Mutating a minibinder against catechol 2,3-dioxygenase

The target is a bacterial catechol 2,3-dioxygenase, possibly a single domain of it: MISRIDHIVLTVRDIDRAAGFYSAVLGMQVETFAGGRKALHFGTQKINLQTLGQETRNHACIGSGDLCLITDMTPQDLLEHLALRGVSITEGPVAKTGARGPITSIYFNDPDGNLIEVSSYD

The starting minibinder is: SMELTEEEKALLRELGKKNLRQYYITKAWLRKAEKNGGSEKDIEFYRSAMKIYKRVYRAFMKLAAQ

This is the structural model for those sequences.
Amino acid sequence: MISRIDHIVLTVRDIDRAAGFYSAVLGMQVETFAGGRKALHFGTQKINLQTLGQETRNHACIGSGDLCLITDMTPQDLLEHLALRGVSITEGPVAKTGARGPITSIYFNDPDGNLIEVSSYD
Amino acid sequence: SMELTEEEKALLRELGKKNLRQYYITKAWLRKAEKNGGSEKDIEFYRSAMKIYKRVYRAFMKLAAQ
């Protein structure tokens, strides 16, 4: 019935600041669309950005995001990439279990305190 | 221009400090894993991470010094 996630929505304090972070740190492509809204594109997927209260039907809080992204980089290359950009990690590299088997994960927070896990298979 | 401003040097030093802090945080994680019988895979990852943080710290401090 459900085959895959098409997109998720991430709640942030400042859309431009968040877009700058995800673009510079994670290489996501920023799309601006109607109303000054922004989306973050990567691979065949996207994350939409909104500020708190833009959607009245959810119960989002600043910093409530918690997601895992997959990279083709090695854990060592990813860690150096983050280090060069001044991103402080909260855990990792560490072995975890992903949806399709074992992963190596690195955790950090975005500017709004959302938890970001970036992981590689093998 | 090839000369860095004092503001740029200060930014590089701050980036270096972040990596030095991560080095010591990772060292603490390594020691906890060694004490508590943590996995050899995790211990090797922490050692590798410490080398990266120290290298990046040194690179930023060198650039800030010209």
């Amino acid at each position: 019935m459900i085959s895959r996630i098409d997109h998720i929505v991430l709640t942030v304090r400042d859309i431009d600041r968040a877009a700058g972070f995800y673009s510079a740190v994670l290489g996501m492509q920023v799309e601006t669309f109607a109303g000054g809204r922004k989306a973050l594109h990567f691979g065949t997927q996207k994350i939409n950005l909104q500020t708190l209260g833009q959607e009245t039907r959810n119960h989002a809080c600043i910093g409530s995001g918690d997601l895992c992204l997959i990279t083709d980089m090695t854990p060592q290359d990813l860690l150096e990439h983050l280090a060069l950009r001044g991103v402080s990690i909260t855990e990792g590299p560490v072995a975890k279990t992903g949806a399709r088997g074992p992963i190596t994960s690195i955790y950090f927070n975005d500017p709004d305190g959302n938890l970001i896990e970036v992981s590689s298979y093998d | 221009s090839m000369e860095l401003t004092e503001e740029e040097k200060a930014l590089l030093r701050e980036l270096g400090k972040k990596n030095l802090r991560q080095y010591y945080i990772t060292k603490a994680w390594l020691r906890k894993a060694e004490k508590n019988g943590g996995s050899e895979k995790d211990i090797e990852f922490y050692r590798s991470a410490m080398k990266i943080y120290k290298r990046v710290y040194r690179a930023f401090m060198k650039l800030a010094a010209q």

All structures and verdicts on binding here come from computation, not measurement.

The first candidate puts tryptophan in place of Ala49, in the binder's second helix, and ranks far lower than the starting design, which remains the reference. Alanine rests against the target's Leu79, whereas the mutant has no reliable bound arrangement. The bulky indole probably does not fit.

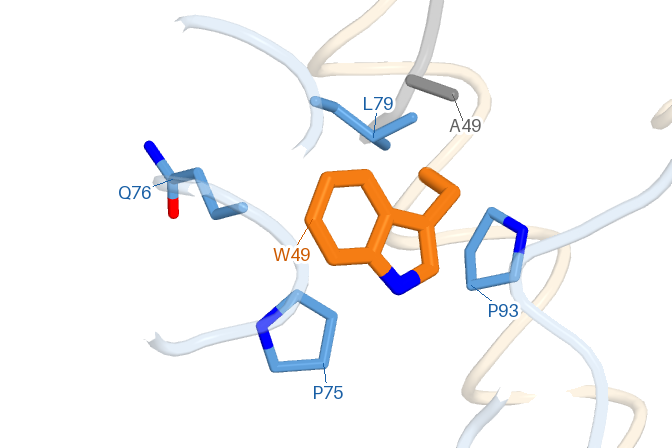
Tryptophan in place of Ala49 near target Pro75, Gln76, Leu79 and Pro93, with the old side chain gray, the new one orange and target residues blue. Dashes in these pictures mark polar contacts in a single prediction; the text goes by what most predictions agree on, which may be fewer bonds.

Asparagine in place of Asp42, also in the second helix, is predicted to strengthen binding. Aspartate only grazes the target's Val94 and Ala95, while asparagine settles against Val94 and hydrogen-bonds to the Ala95 backbone. A neutral amide may suit this uncharged strand better than a carboxylate, which is costly to pull from water. This candidate becomes the reference.

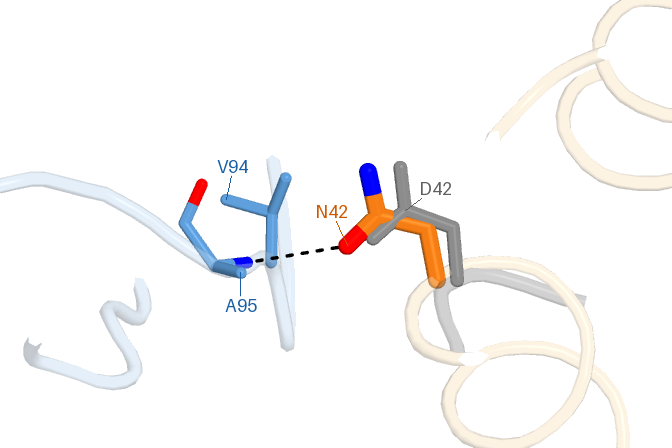
Asparagine in place of Asp42, beside target Val94 and Ala95.

Alanine in place of Ser48 is predicted to be tolerated, with no gain, and is not kept. Either side chain only brushes the target's Gln76 from the second helix, so the hydroxyl seems dispensable.

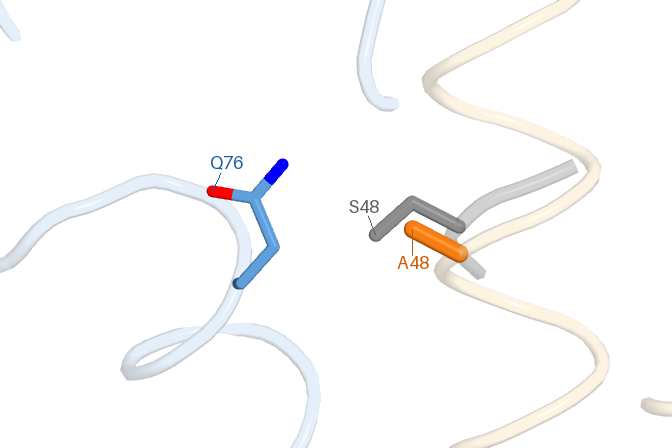
Alanine in place of Ser48, near target Gln76.

Phenylalanine in place of Leu4, together with alanine in place of Glu44, ranks about level with the reference, which stays. Neither the loop position 4 nor the second-helix position 44 engages the target steadily, before or after.

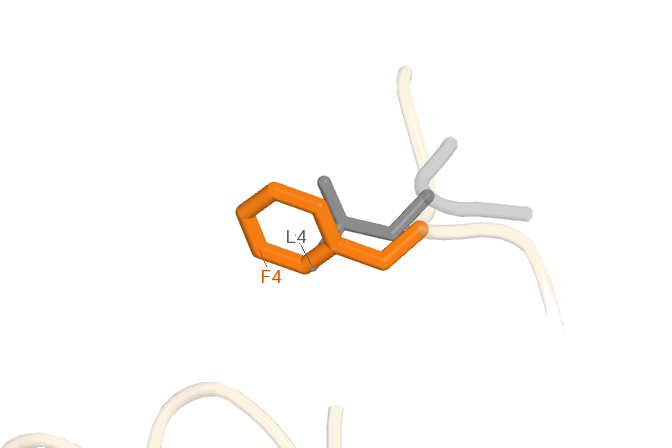
Phenylalanine in place of Leu4, with no target residue close enough to show.

Leucine in place of Lys18, with aspartate in place of Asn42, is predicted to weaken binding. In the first helix, leucine keeps lysine's contact with the target's Gly86. Aspartate, however, gives up the packing on target Val94 and the hydrogen bond to Ala95. Undoing the earlier gain could explain the drop, leaving leucine's effect unknown.

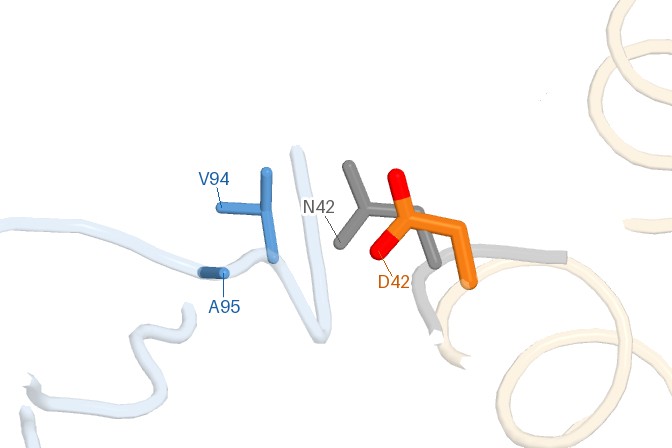
Aspartate in place of Asn42, beside target Val94 and Ala95.

Glutamate in place of Phe45 and serine in place of Ala49 are predicted to be tolerated together, without displacing the reference. Phenylalanine, in the second helix, lies against the target's Pro93 and Thr104, and glutamate retains only Pro93. Serine meets target Leu79, which alanine only skims in the current reference. A small loss and a small gain may cancel.

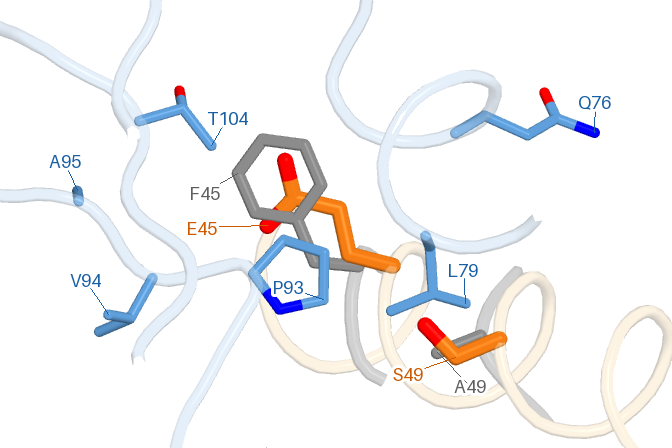
Glutamate in place of Phe45 and serine in place of Ala49, with target residues including Leu79, Pro93 and Thr104.

Histidine in place of Asn42 leaves the ranking essentially unchanged. It reproduces both the contact with target Val94 and the hydrogen bond to the Ala95 backbone, suggesting that its ring can stand in for the amide. Asparagine stays.

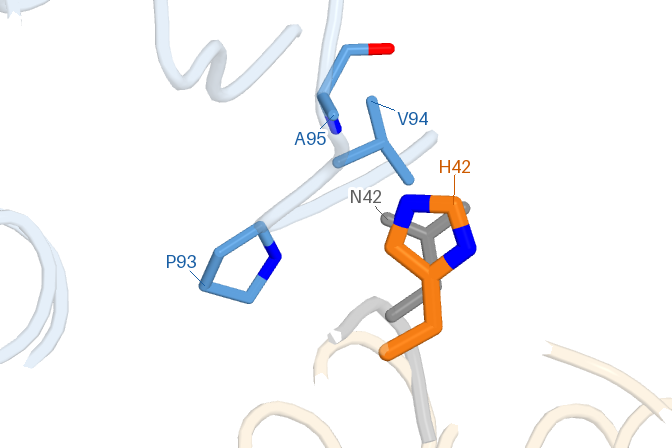
Histidine in place of Asn42, near target Pro93, Val94 and Ala95.

Isoleucine in place of Ala49 is predicted to be severely damaging. It presses on the target's Leu79 where alanine hardly reaches, but the binder's Phe45 loses target Thr104 and its Tyr53 loses Leu79. The branched side chain seems to wedge its neighbours off the surface.

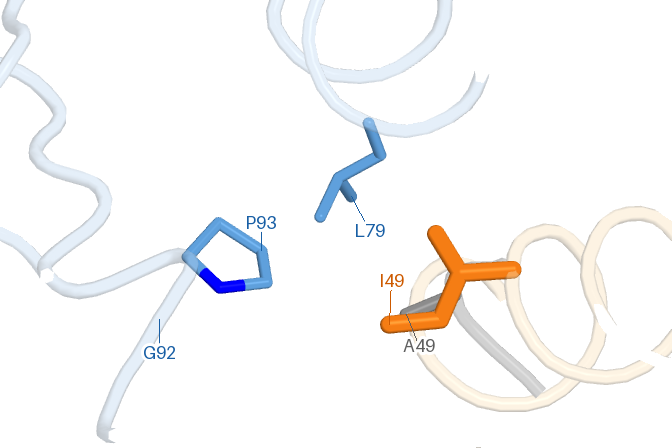
Isoleucine in place of Ala49, near target Leu79, Gly92 and Pro93.

A candidate with asparagine in place of Lys18 and serine in place of Asn42 ranks lower. Position 18 now scarcely reaches the target's Gly86, and position 42 lets go of Val94 and Ala95, although the binder's Phe45 picks up target Gln76. Either shortened side chain could be responsible.

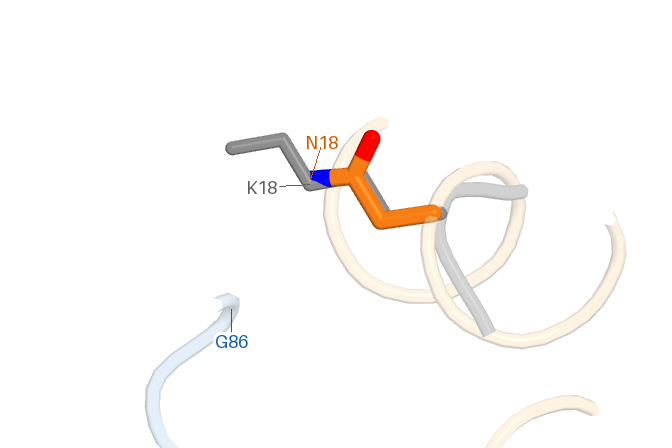
Asparagine in place of Lys18, beside target Gly86.

Phenylalanine in place of Tyr46, with arginine in place of Ile52, is predicted to impair binding greatly. Both sit in the second helix. In the reference, Tyr46 only brushes the target's Gly92 and Pro93, while Ile52 nestles among Gln76, Leu79 and Glu80. The mutant cannot be placed with confidence. A long, charged side chain in that snug site is the likelier cause, though the mutations are not separated.

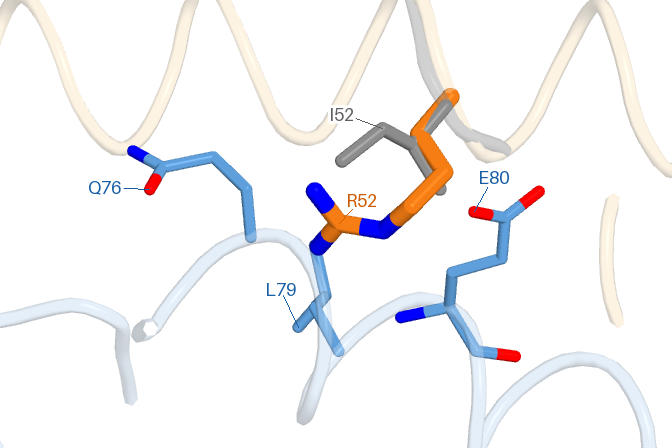
Arginine in place of Ile52, overlaid on the reference pose, with target Gln76, Leu79 and Glu80.

Serine in place of Asn42, now alone, is predicted to be tolerated but is not adopted. It loses the contacts with target Val94 and Ala95 at no evident cost, so the earlier gain may owe more to removing aspartate than to adding a hydrogen bond. It also points to Asn18 as the liability when paired with Ser42.

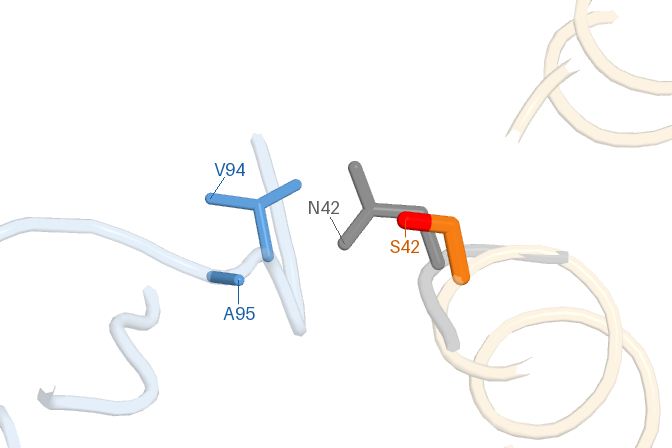
Serine in place of Asn42, near target Val94 and Ala95.

Phenylalanine in place of Trp29, with arginine in place of Lys62, is predicted to weaken binding. From the first helix, tryptophan spans the target's Ile89, Thr90 and Glu91. The smaller ring holds none of them, and the binder's Gln22 loses its hydrogen bond to the Ile89 backbone. Position 62 has no lasting target contact either way, so suspicion falls on position 29.

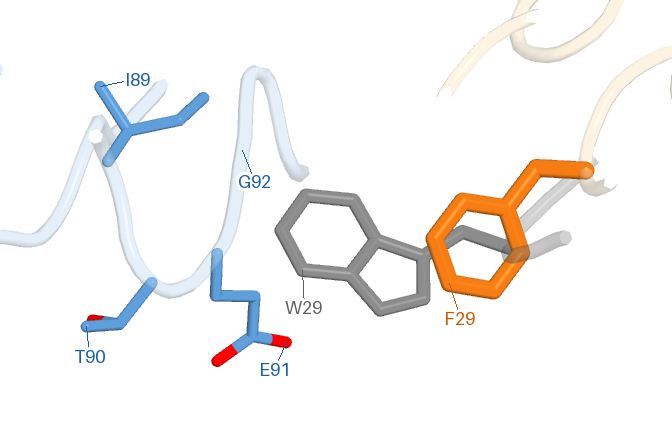
Phenylalanine in place of Trp29, with target Ile89, Thr90, Glu91 and Gly92.

Leucine in place of both Trp29 and Phe45 ranks about the same as the reference, which is retained. Leu29 also loses the target loop, but Leu45 adds target Val94 to Pro93 and Thr104, and the binder's Lys41 reaches target Ala95. These gains may offset the missing tryptophan.

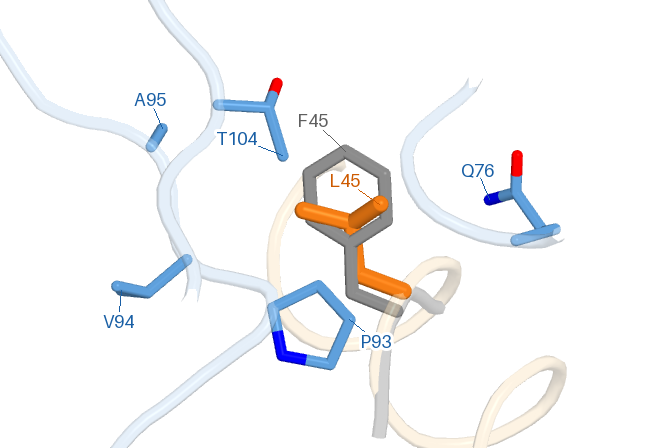
Leucine in place of Phe45, with target residues including Pro93, Val94 and Thr104.

Glutamate in place of Ala49 ranks far lower. Alanine's light touch on target Leu79 and Pro93 gives way to a complex with no dependable pose. Both extra size and a charge buried among nonpolar groups are plausible causes.

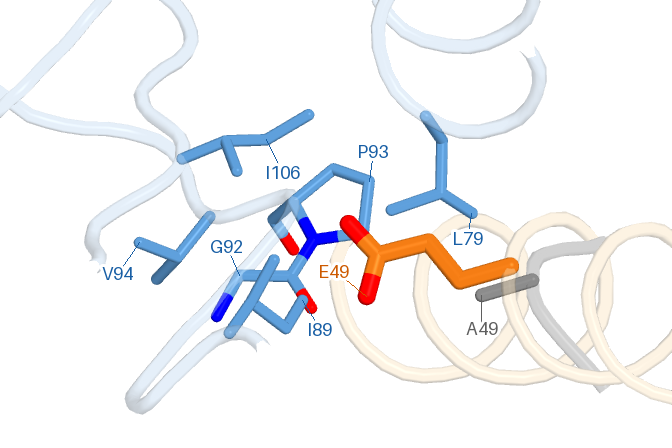
Glutamate in place of Ala49, overlaid on the reference pose, with target residues including Leu79, Ile89 and Pro93.

Histidine in place of Lys18, plus serine in place of Gln22, is predicted to be highly damaging. Histidine keeps target Gly86 and adds a hydrogen bond to Ser88, and the binder's Tyr53 gains target Ile89. Serine, however, loses glutamine's packing on Ser88 and its bond to the Ile89 backbone. Its shorter reach from the first helix may be the problem, though histidine could contribute.

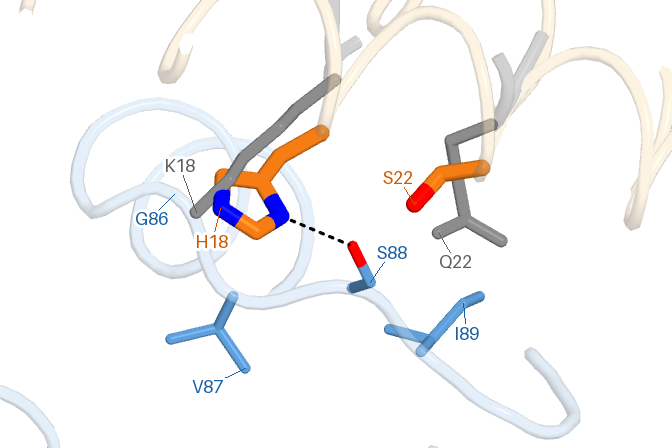
Histidine in place of Lys18 and serine in place of Gln22, along target Gly86, Val87, Ser88 and Ile89.

Leucine in place of Lys54 is predicted to be neutral and is not carried forward. Neither residue makes a steady target contact from this second-helix position.

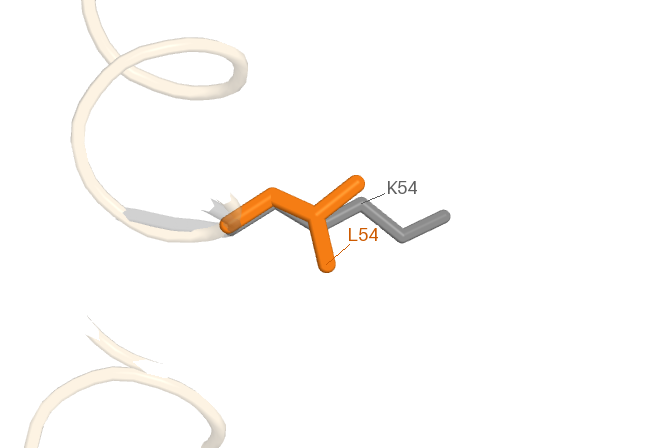
Leucine in place of Lys54, with no target residue near enough to draw.

Histidine in place of Phe45, with glycine in place of Ala59, is predicted to be advantageous, and the pair joins Asn42 in the new reference. Histidine keeps target Pro93 and Thr104, while the binder's Tyr46 now rests on target Val94. Position 59, further along the second helix, stays out of steady contact. The smaller ring may let its neighbour settle closer, but neither mutation can be credited alone.

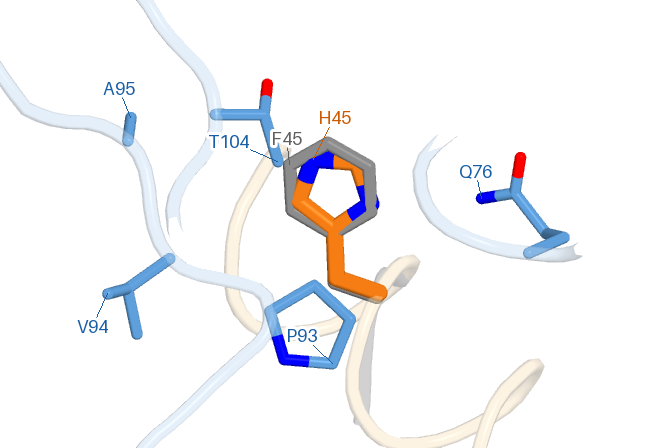
Histidine in place of Phe45, with target residues including Pro93, Val94 and Thr104.

Histidine in place of Tyr53 ranks on a par with this reference and is not kept. It holds target Leu79 but loses Ala83, and the binder's Lys18 loses a hydrogen bond to the target's Gly86 backbone. The contacts do not explain why this costs so little.

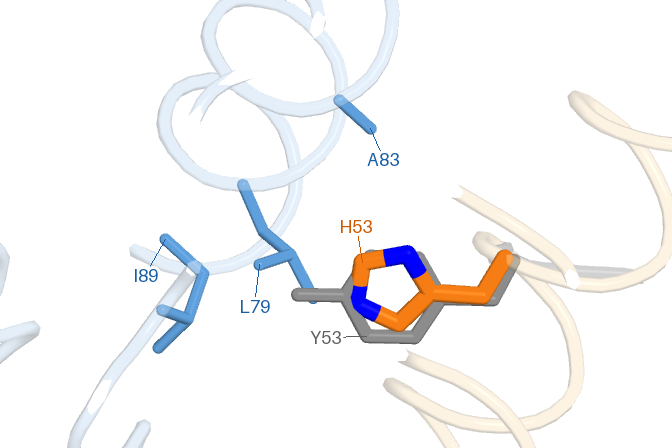
Histidine in place of Tyr53, near target Leu79, Ala83 and Ile89.

The best design overall carries Asn42, His45 and Gly59, has a confidently predicted interface and ranks far higher than the start: SMELTEEEKALLRELGKKNLRQYYITKAWLRKAEKNGGSEKNIEHYRSAMKIYKRVYRGFMKLAAQ

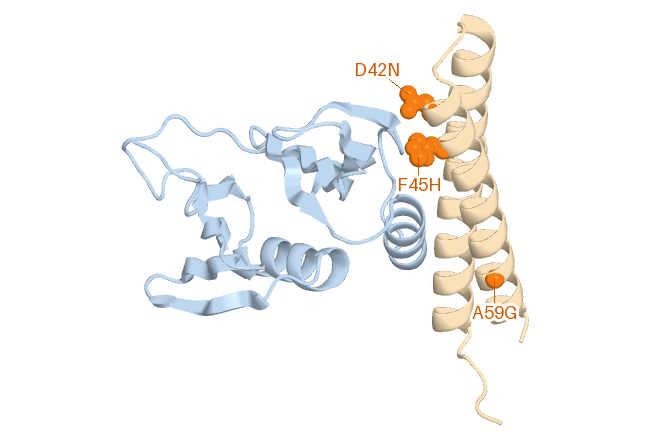
The final complex, with the target pale blue, the binder pale orange and side chains that differ from the start as orange spheres.

The predictions favor a binder whose second helix lays nonpolar side chains along the target's helix. Binder Ile52, Tyr53, Val56 and Phe60 together cover target Leu79, Ala83 and Leu84, although histidine is tolerated at 53. Binder Arg55 and Lys41 form salt bridges to target Glu80 and Asp122, and Asn19 hydrogen-bonds to the Ala83 backbone, but these three, like Val56 and Phe60, are untested by mutation.

Along the target loop from Gly86 to Glu91, the predictions favor side chains with reach: the binder's Lys18, Gln22 and Trp29, though that evidence comes from paired mutations. Near target Pro93 to Ala95, they favor a neutral polar residue at binder position 42 and accept several side chains at 45, with histidine in the best design. Binder position 49 should stay small, as alanine or perhaps serine. The changes to avoid are bulk or charge at 49, aspartate at 42, and probably arginine at 52 and serine at 22.